# Minibinder variants against a DUF4166 domain-containing protein

The target is a DUF4166 domain-containing protein from Chitinimonas.

Target sequence: MPSLYQTALGPEFGQLVPLLQWFHTEVRTVWQGEATVRWSRNPLFRLLVLLARLPKEGEDIAVAVQLFVHDGKEIWQRRFADRPMVSRQYMDADGLCESMGLFSLLLSTEVHEGGLIQHSTQSRWLGISLPTFLALRVMAKEWSERGRMHFDVTIYWGRWELIRYTGWLQPIYSRWLPSNSDSEIYAA

Starting binder: SLEERAKKIVKELGGKIIELEEYSHSPNSKSVRVRAIIDDEEYAFLFYEEDGEFYANMAIIMKEED

Computed backbone of the complex, before any changes:
């Protein structure tokens, strides 16, 4: 059965580098790494990020990511240190979508030089499309470098940057621990 | 060959290979994926070369609770 991103990218999926193809096809595996999280310098936007429970600002923050399928949707279970950030991705009539809480985004995804470039094209709250100046927007890049999957994600509110997180993940052996994600993991 | 290196490594880890597939991503980019059982646990492997370096990756497959 093709993965969500195989479906969304179609033939272009084959142009992804091996590590990225594997990340987007080998669900039920745990990837771990580190991230740097930067919040906006604007005090009001910093308060919004805090209230939205987005990742805490910092450097060399431990990150874990697990993808799995539930009810026909791909669950993106992320953890930045001790703070989870969970979303659901799926195919809709309008294309690839991602939802988190009451927000949902329509995503445009393409392959560039073996990596992935993604940006939102529409933002909705409770199913209602938001005007551009109130829309949450996402710009994301993924690429492989020196055996690591790198990511660079920026979340905007309208034209203002709210939060950016950059870092890397490695495909790592892990034991499944139902209570938390602090397991020891070995790289192969 | 990439496939032969992959088989050797998995077998040295005590793996019983269930599935092996080779992929070509471009004329100069190939990878091998292996699924194997080690001590009653299923593992996924990815082997590939990038910039003259060989990479071997291993991850456990989390079981479904059905």
């Amino acid at each position: 059965m093709p993965s969500l991103y195989q479906t969304a990218l179609g033939p272009e999926f084959g142009q992804l580098v091996p590590l990225l193809q594997w990340f987007h096809t080998e669900v039920r595996t745990v990837w771990q790494g580190e991230a740097t999280v930067r919040w906006s310098r604007n005090p009001l936007f910093r308060l919004l990020v805090l209230l939205a429970r987005l990742p805490k600002e910092g450097e060399d923050i431990a990150v874990a990511v697990q993808l799995f399928v539930h009810d026909g949707k791909e669950i993106w279970q992320r953890r930045f240190a001790d703070r989870p950030m969970v979303s659901r991705q799926y195919m809709d009539a309008d294309g690839l979508c991602e939802s988190m809480g009451l927000f949902s985004l329509l995503l445009s995804t393409e392959v560039h030089e073996g990596g992935l470039i993604q940006h939102s094209t529409q933002s909705r709250w409770l199913g209602i499309s938001l005007p551009t100046f109130l829309a949450l927007r996402v710009m994301a890049k993924e690429w492989s470098e020196r055996g690591r999957m790198h990511f660079d994600v920026t979340i905007y509110w309208g034209r203002w940057e709210l939060i950016r997180y950059t870092g890397w993940l490695q495909p790592i052996y892990s034991r499944w621990l139902p209570s938390n994600s602090d397991s020891e993991i070995y790289a192969a | 060959s990439l496939e032969e290196r992959a088989k050797k490594i998995v077998k040295e880890l005590g793996g019983k290979i269930i599935e092996l597939e080779e992929y070509s991503h471009s004329p100069n980019s190939k990878s091998v994926r292996v699924r194997a059982i080690i001590d009653d646990e299923e593992y996924a492997f990815l082997f590939y070369e990038e910039d003259g370096e060989f990479y071997a990756n291993m991850a456990i497959i989390m079981k479904e609770e059905d």

All structures and binding changes are computed by a structure prediction model, not measured.

## Serine in place of Ala44

Serine in place of binder Ala44 improves the modelled interface and is carried forward. This third-strand residue still lies against target Trp22 and Glu26, and now hydrogen-bonds to Trp22. Adding that bond with little extra bulk probably explains the gain.

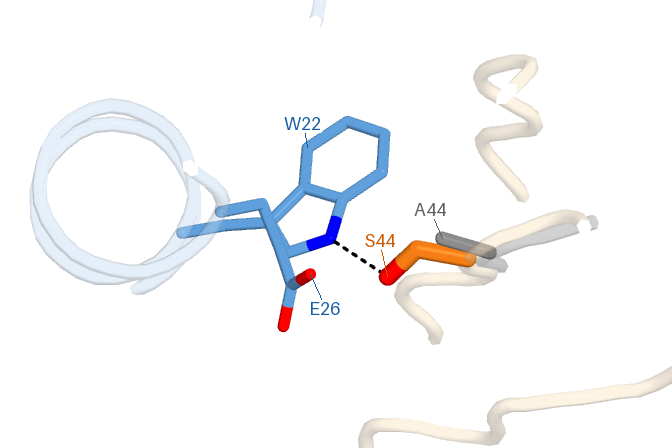
Serine (orange) in place of binder Ala44 (gray), with target Trp22 and Glu26 (blue). In every panel, a dashed line is a polar contact in that particular model; the discussion ignores those that don't recur across predictions.

## Methionine in place of Leu46

With methionine in place of Leu46, the binder ranks lower than the best design so far. Both third-strand side chains meet target Pro18, Leu19 and Trp22, but the pose shifts and binder Tyr55 loses target Gly147. Flexible methionine may fit this hydrophobic patch less precisely.

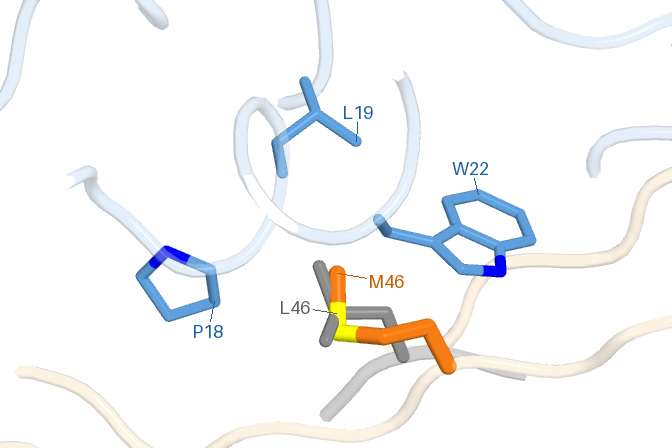
Methionine in place of binder Leu46, with target Pro18, Leu19 and Trp22.

## Phenylalanine in place of Tyr55

Phenylalanine in place of binder Tyr55 leaves the ranking essentially unchanged, and tyrosine stays. Either ring reaches target Arg146 and Gly147 from the fourth strand, suggesting that the hydroxyl is dispensable. Binder Glu53 gains a salt bridge to Arg146 without net benefit.

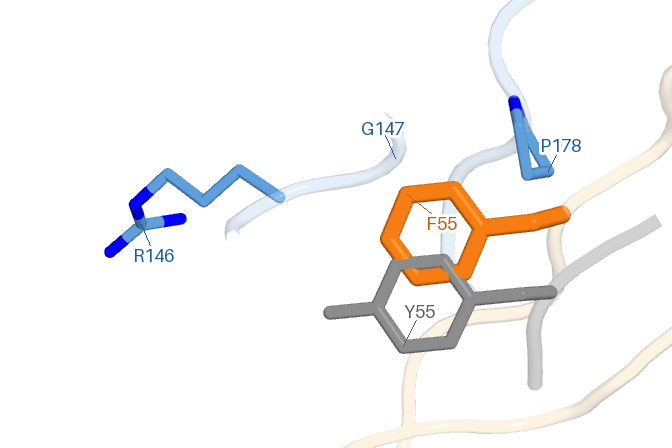
Phenylalanine in place of binder Tyr55, with target Arg146, Gly147 and Pro178.

## Asparagine in place of Leu46

Asparagine in place of binder Leu46 is predicted to destabilize the complex greatly. It keeps target Trp22 but loses Pro18 and Leu19. A polar amide seems a poor substitute for leucine's branched hydrocarbon on this nonpolar surface.

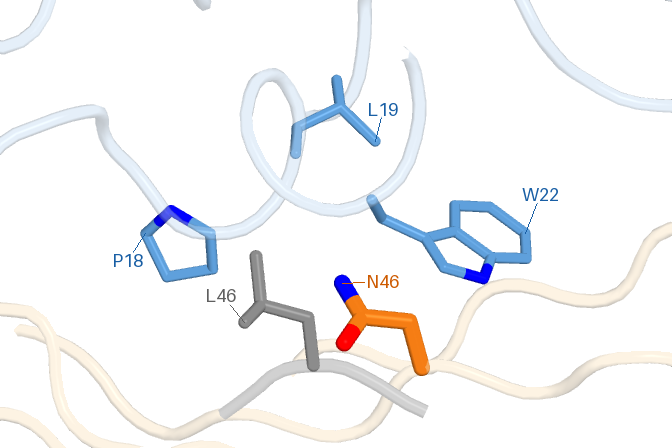
Asparagine in place of binder Leu46, with target Pro18, Leu19 and Trp22.

## Tyrosine in place of Ala59

With tyrosine in place of binder Ala59, the variant ranks far lower. Alanine's methyl group, on the fourth strand, rests against target Trp22. The variant cannot be placed reliably on the target, perhaps because the ring has no room.

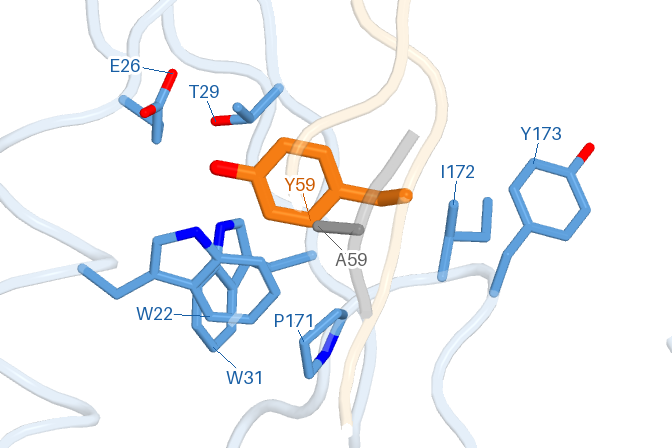
Tyrosine in place of binder Ala59, with target Trp22, Thr29, Pro171 and Tyr173.

## Methionine in place of Leu13, glycine in place of Ala56

When the binder carries methionine in place of Leu13 and glycine in place of Ala56, the modelled interface deteriorates. Neither original residue holds a steady target contact, and the replacements only graze target Arg175 and Leu177. Altered first-helix packing or a looser fourth strand could be responsible.

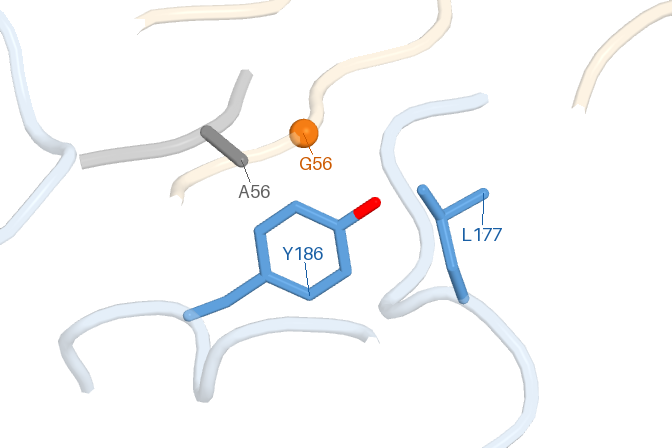
Glycine in place of binder Ala56, with target Leu177 and Tyr186.

## Arginine in place of Ser44

Arginine in place of binder Ser44 makes binding less likely, by the model. It forms a salt bridge with target Glu26, but serine's hydrogen bond and packing with Trp22 disappear, as does binder Arg35's bridge to Glu26. The mutation apparently trades one ion pair for another while sacrificing the tryptophan contact.

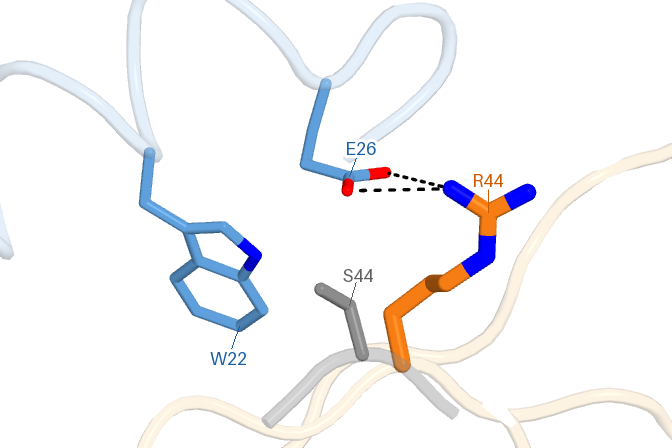
Arginine in place of binder Ser44, with target Trp22 and Glu26.

## Valine in place of Ile61

The variant with valine in place of binder Ile61 ranks lower. This loop position still touches target Arg28, while the pose shifts and binder Ser44 and Ala59 gain contacts. Those changes do not readily explain the decline.

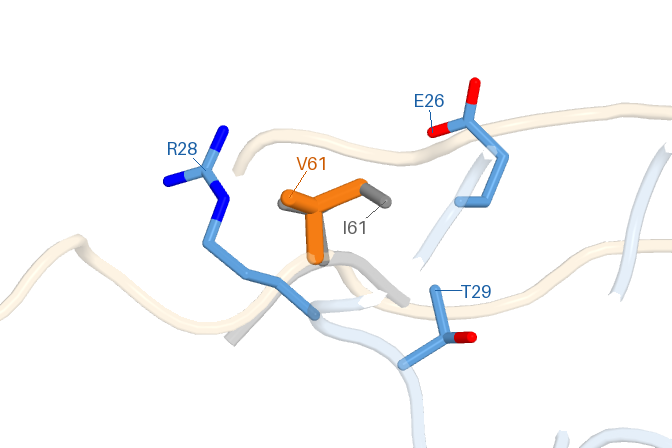
Valine in place of binder Ile61, with target Glu26, Arg28 and Thr29.

## Isoleucine in place of Met62

Isoleucine in place of binder Met62 ranks about the same and is not adopted. The loop residue loses target Gln66 and a hydrogen bond to Arg28, but keeps its backbone-to-backbone bond with Arg28 and its packing against Arg28 and Val30. The retained contacts may matter most.

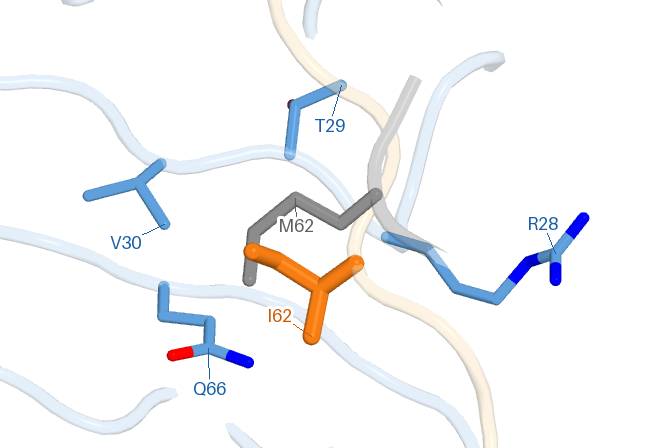
Isoleucine in place of binder Met62, with target Arg28, Val30 and Gln66.

## Glutamine in place of Ser26

With glutamine in place of binder Ser26, predicted binding holds level, so serine remains. On the first strand, serine has no consistent target partner, and glutamine merely brushes target Gly14, Gln15 and Gly114. Although the pose shifts, the position appears peripheral.

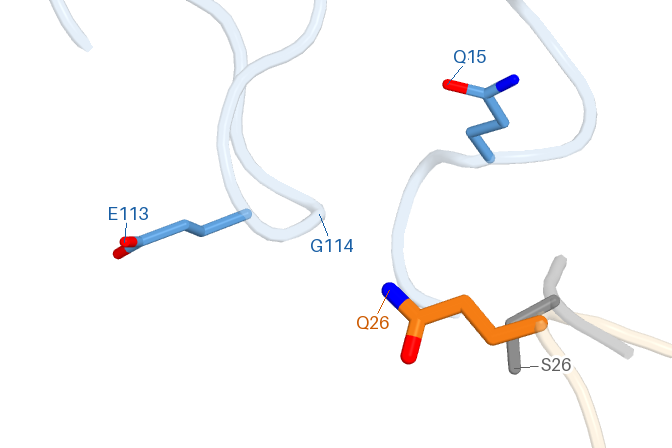
Glutamine in place of binder Ser26, with target Gln15, Glu113 and Gly114.

## Histidine in place of Asn57, leucine in place of Met62

Together, histidine in place of binder Asn57 and leucine in place of Met62 are predicted to stabilize the complex, and both are kept. On the fourth strand, asparagine touches only target Trp22, whereas histidine's ring also reaches Leu19 and Gly147, and a hydrogen bond forms with Ser174. Leucine reproduces methionine's contacts. Histidine thus has the more visible effect, but neither mutation is tested alone.

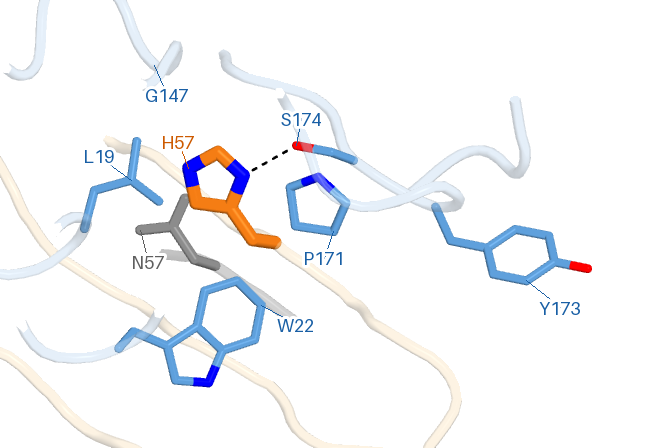
Histidine in place of binder Asn57, with target Leu19, Trp22, Gly147 and Ser174.

## Leucine in place of Ala56

Leucine in place of binder Ala56 ranks far below the best design so far. Alanine only skims target Ser174 and Arg175, and the variant has no dependable binding pose. Since the glycine-containing pair also ranks lower, this strand may need a small residue without glycine's flexibility.

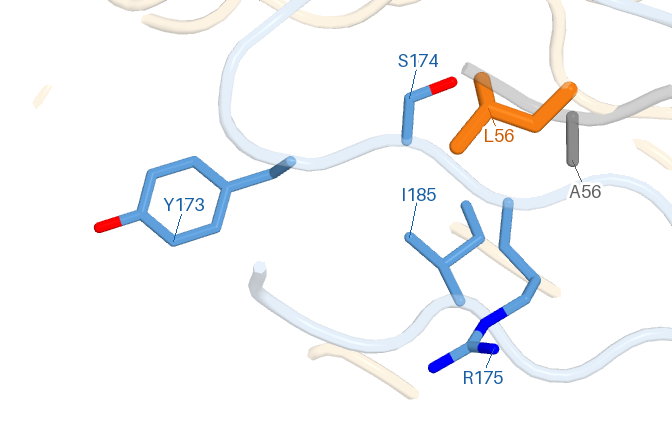
Leucine in place of binder Ala56, overlaid on the earlier pose, with target Tyr173, Ser174, Arg175 and Ile185.

## Valine in place of His25, phenylalanine in place of Leu46

With valine in place of binder His25 and phenylalanine in place of Leu46, the modelled interface deteriorates sharply. First-strand valine keeps target Pro18 but cannot make histidine's hydrogen bonds to Gln21 and the Leu16 backbone. Phenylalanine keeps target Pro18 and Trp22 but loses Leu19. Either loss could contribute.

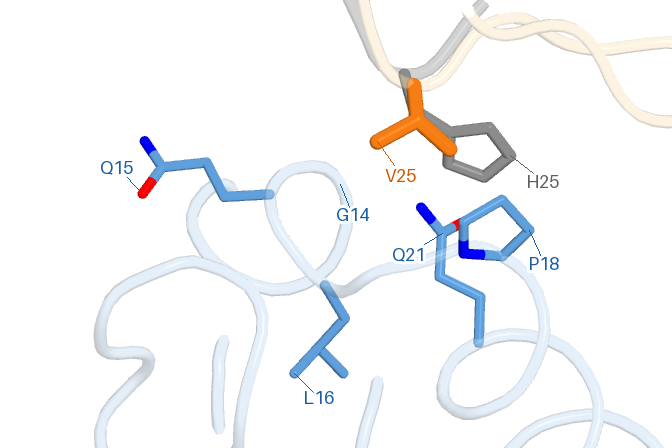
Valine in place of binder His25, with target Leu16, Pro18 and Gln21.

## Tryptophan in place of Phe47, glutamate in place of Gly52

A binder with tryptophan in place of Phe47 and glutamate in place of Gly52 is far less likely to bind, by the model. Third-strand Phe47 has no lasting target contact, and loop residue Gly52 scarcely reaches target Ser179. The variant's placement is uncertain, so contacts offer no explanation, though either mutation might strain the binder's fold.

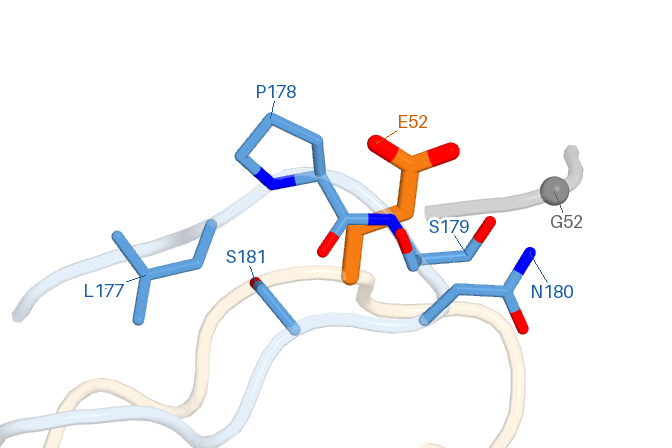
Glutamate in place of binder Gly52, overlaid on the earlier pose, with target Pro178, Ser179 and Asn180.

## Leucine in place of Ile60

Leucine in place of binder Ile60 makes little difference to the ranking and is not retained. Both isomers make only glancing contact around target Arg28 and Thr29, so this fourth-strand side chain probably contributes little directly.

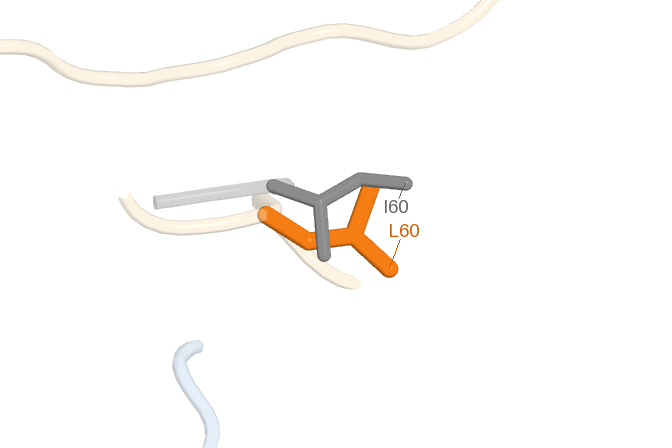
Leucine in place of binder Ile60, with no target residue close enough to draw.

## Tyrosine in place of Leu13, arginine in place of Leu46

Tyrosine in place of binder Leu13, combined with arginine in place of Leu46, is predicted to destabilize the complex severely. Tyrosine hardly engages target Arg175. Arginine keeps target Trp22 but loses Pro18 and Leu19, and binder Arg35 loses its salt bridge to target Glu26. Charge on the hydrophobic patch is a plausible cause, although the pair's effects are not separated.

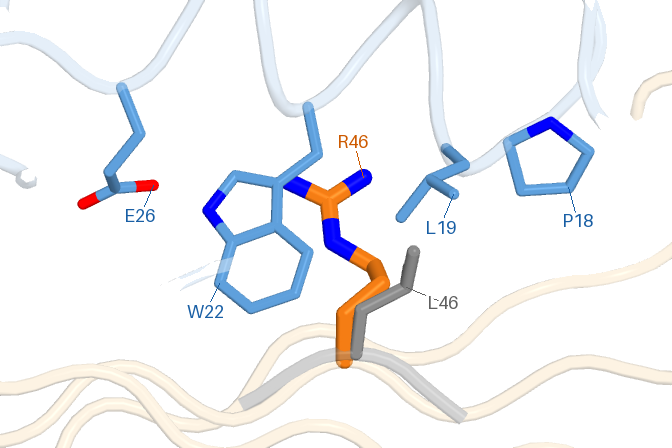
Arginine in place of binder Leu46, with target Pro18, Leu19, Trp22 and Glu26.

## Valine in place of Tyr48

With valine in place of Tyr48, the binder ranks far lower. This third-strand position still meets target Pro18, but binder His25 loses its hydrogen bond and packing with target Gln21. A broad aromatic ring may cover the proline and steady this edge better than valine can.

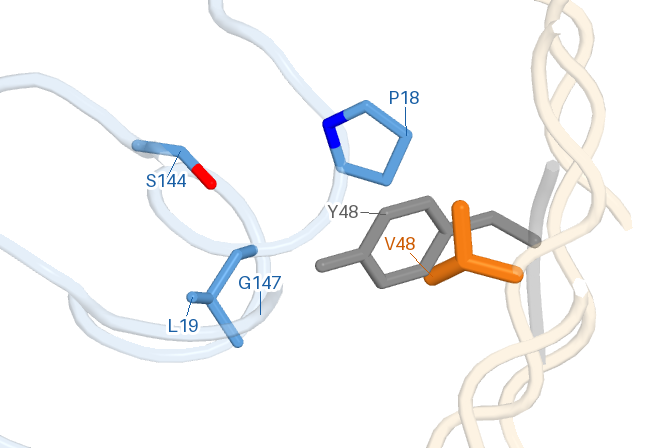
Valine in place of binder Tyr48, with target Pro18, Leu19, Ser144 and Gly147.

## Glutamine in place of Ser24

Glutamine in place of binder Ser24 improves the modelled interface and is kept. Neither first-strand residue contacts the target consistently, so the effect is probably indirect. Neighbouring binder Tyr23 now lies against target Gly14 and Gln21, and binder Ser44 gains a hydrogen bond to target Glu26, while binder His25 loses its bond to Gln21.

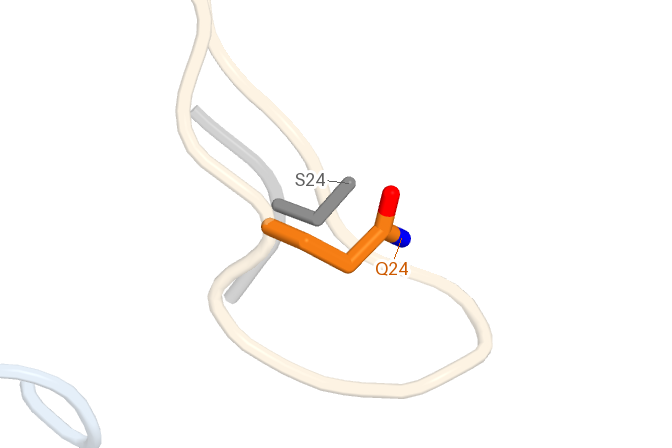
Glutamine in place of binder Ser24, with no target residue close enough to draw.

## Gln24, Ser44, His57 and Leu62 combined

The best design overall carries these four mutations and ranks far higher than the starting binder, with a confidently predicted interface.

Final binder: SLEERAKKIVKELGGKIIELEEYQHSPNSKSVRVRAIIDDEEYSFLFYEEDGEFYAHMAIILKEED

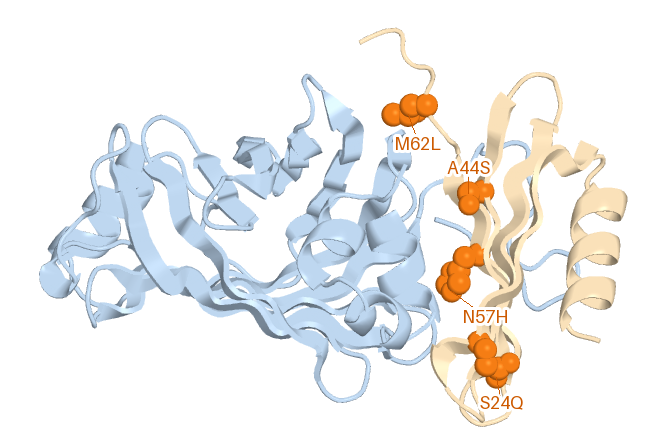
The final complex, with the target pale blue, the binder pale orange and the mutated side chains as orange spheres.

The predictions favor a binder whose strands cover target Pro18, Leu19 and Trp22 with closely fitted side chains. Leucine is preferred at binder position 46: methionine ranks lower, and every variant that loses target Leu19 from this position ranks far lower. Around it, the favored binder residues are aromatic Tyr48, small Ala59, a small hydrogen-bonding Ser44, and His25 and His57, whose rings combine packing with polarity.

At the edges, the favored design pairs binder Arg33 and Arg35 with target Glu26, and meets target Arg28 with binder Ile61, Glu64 and the backbone of position 62, which accepts several hydrophobic side chains. Either tyrosine or phenylalanine serves at binder position 55, and Gln24 appears to help indirectly.

The predictions disfavor polar or charged residues at binder position 46, bulk at 44, 56 or 59, and shortening 48 or 61 to valine. An added salt bridge alone is no assurance of better predicted binding, particularly when it displaces existing contacts.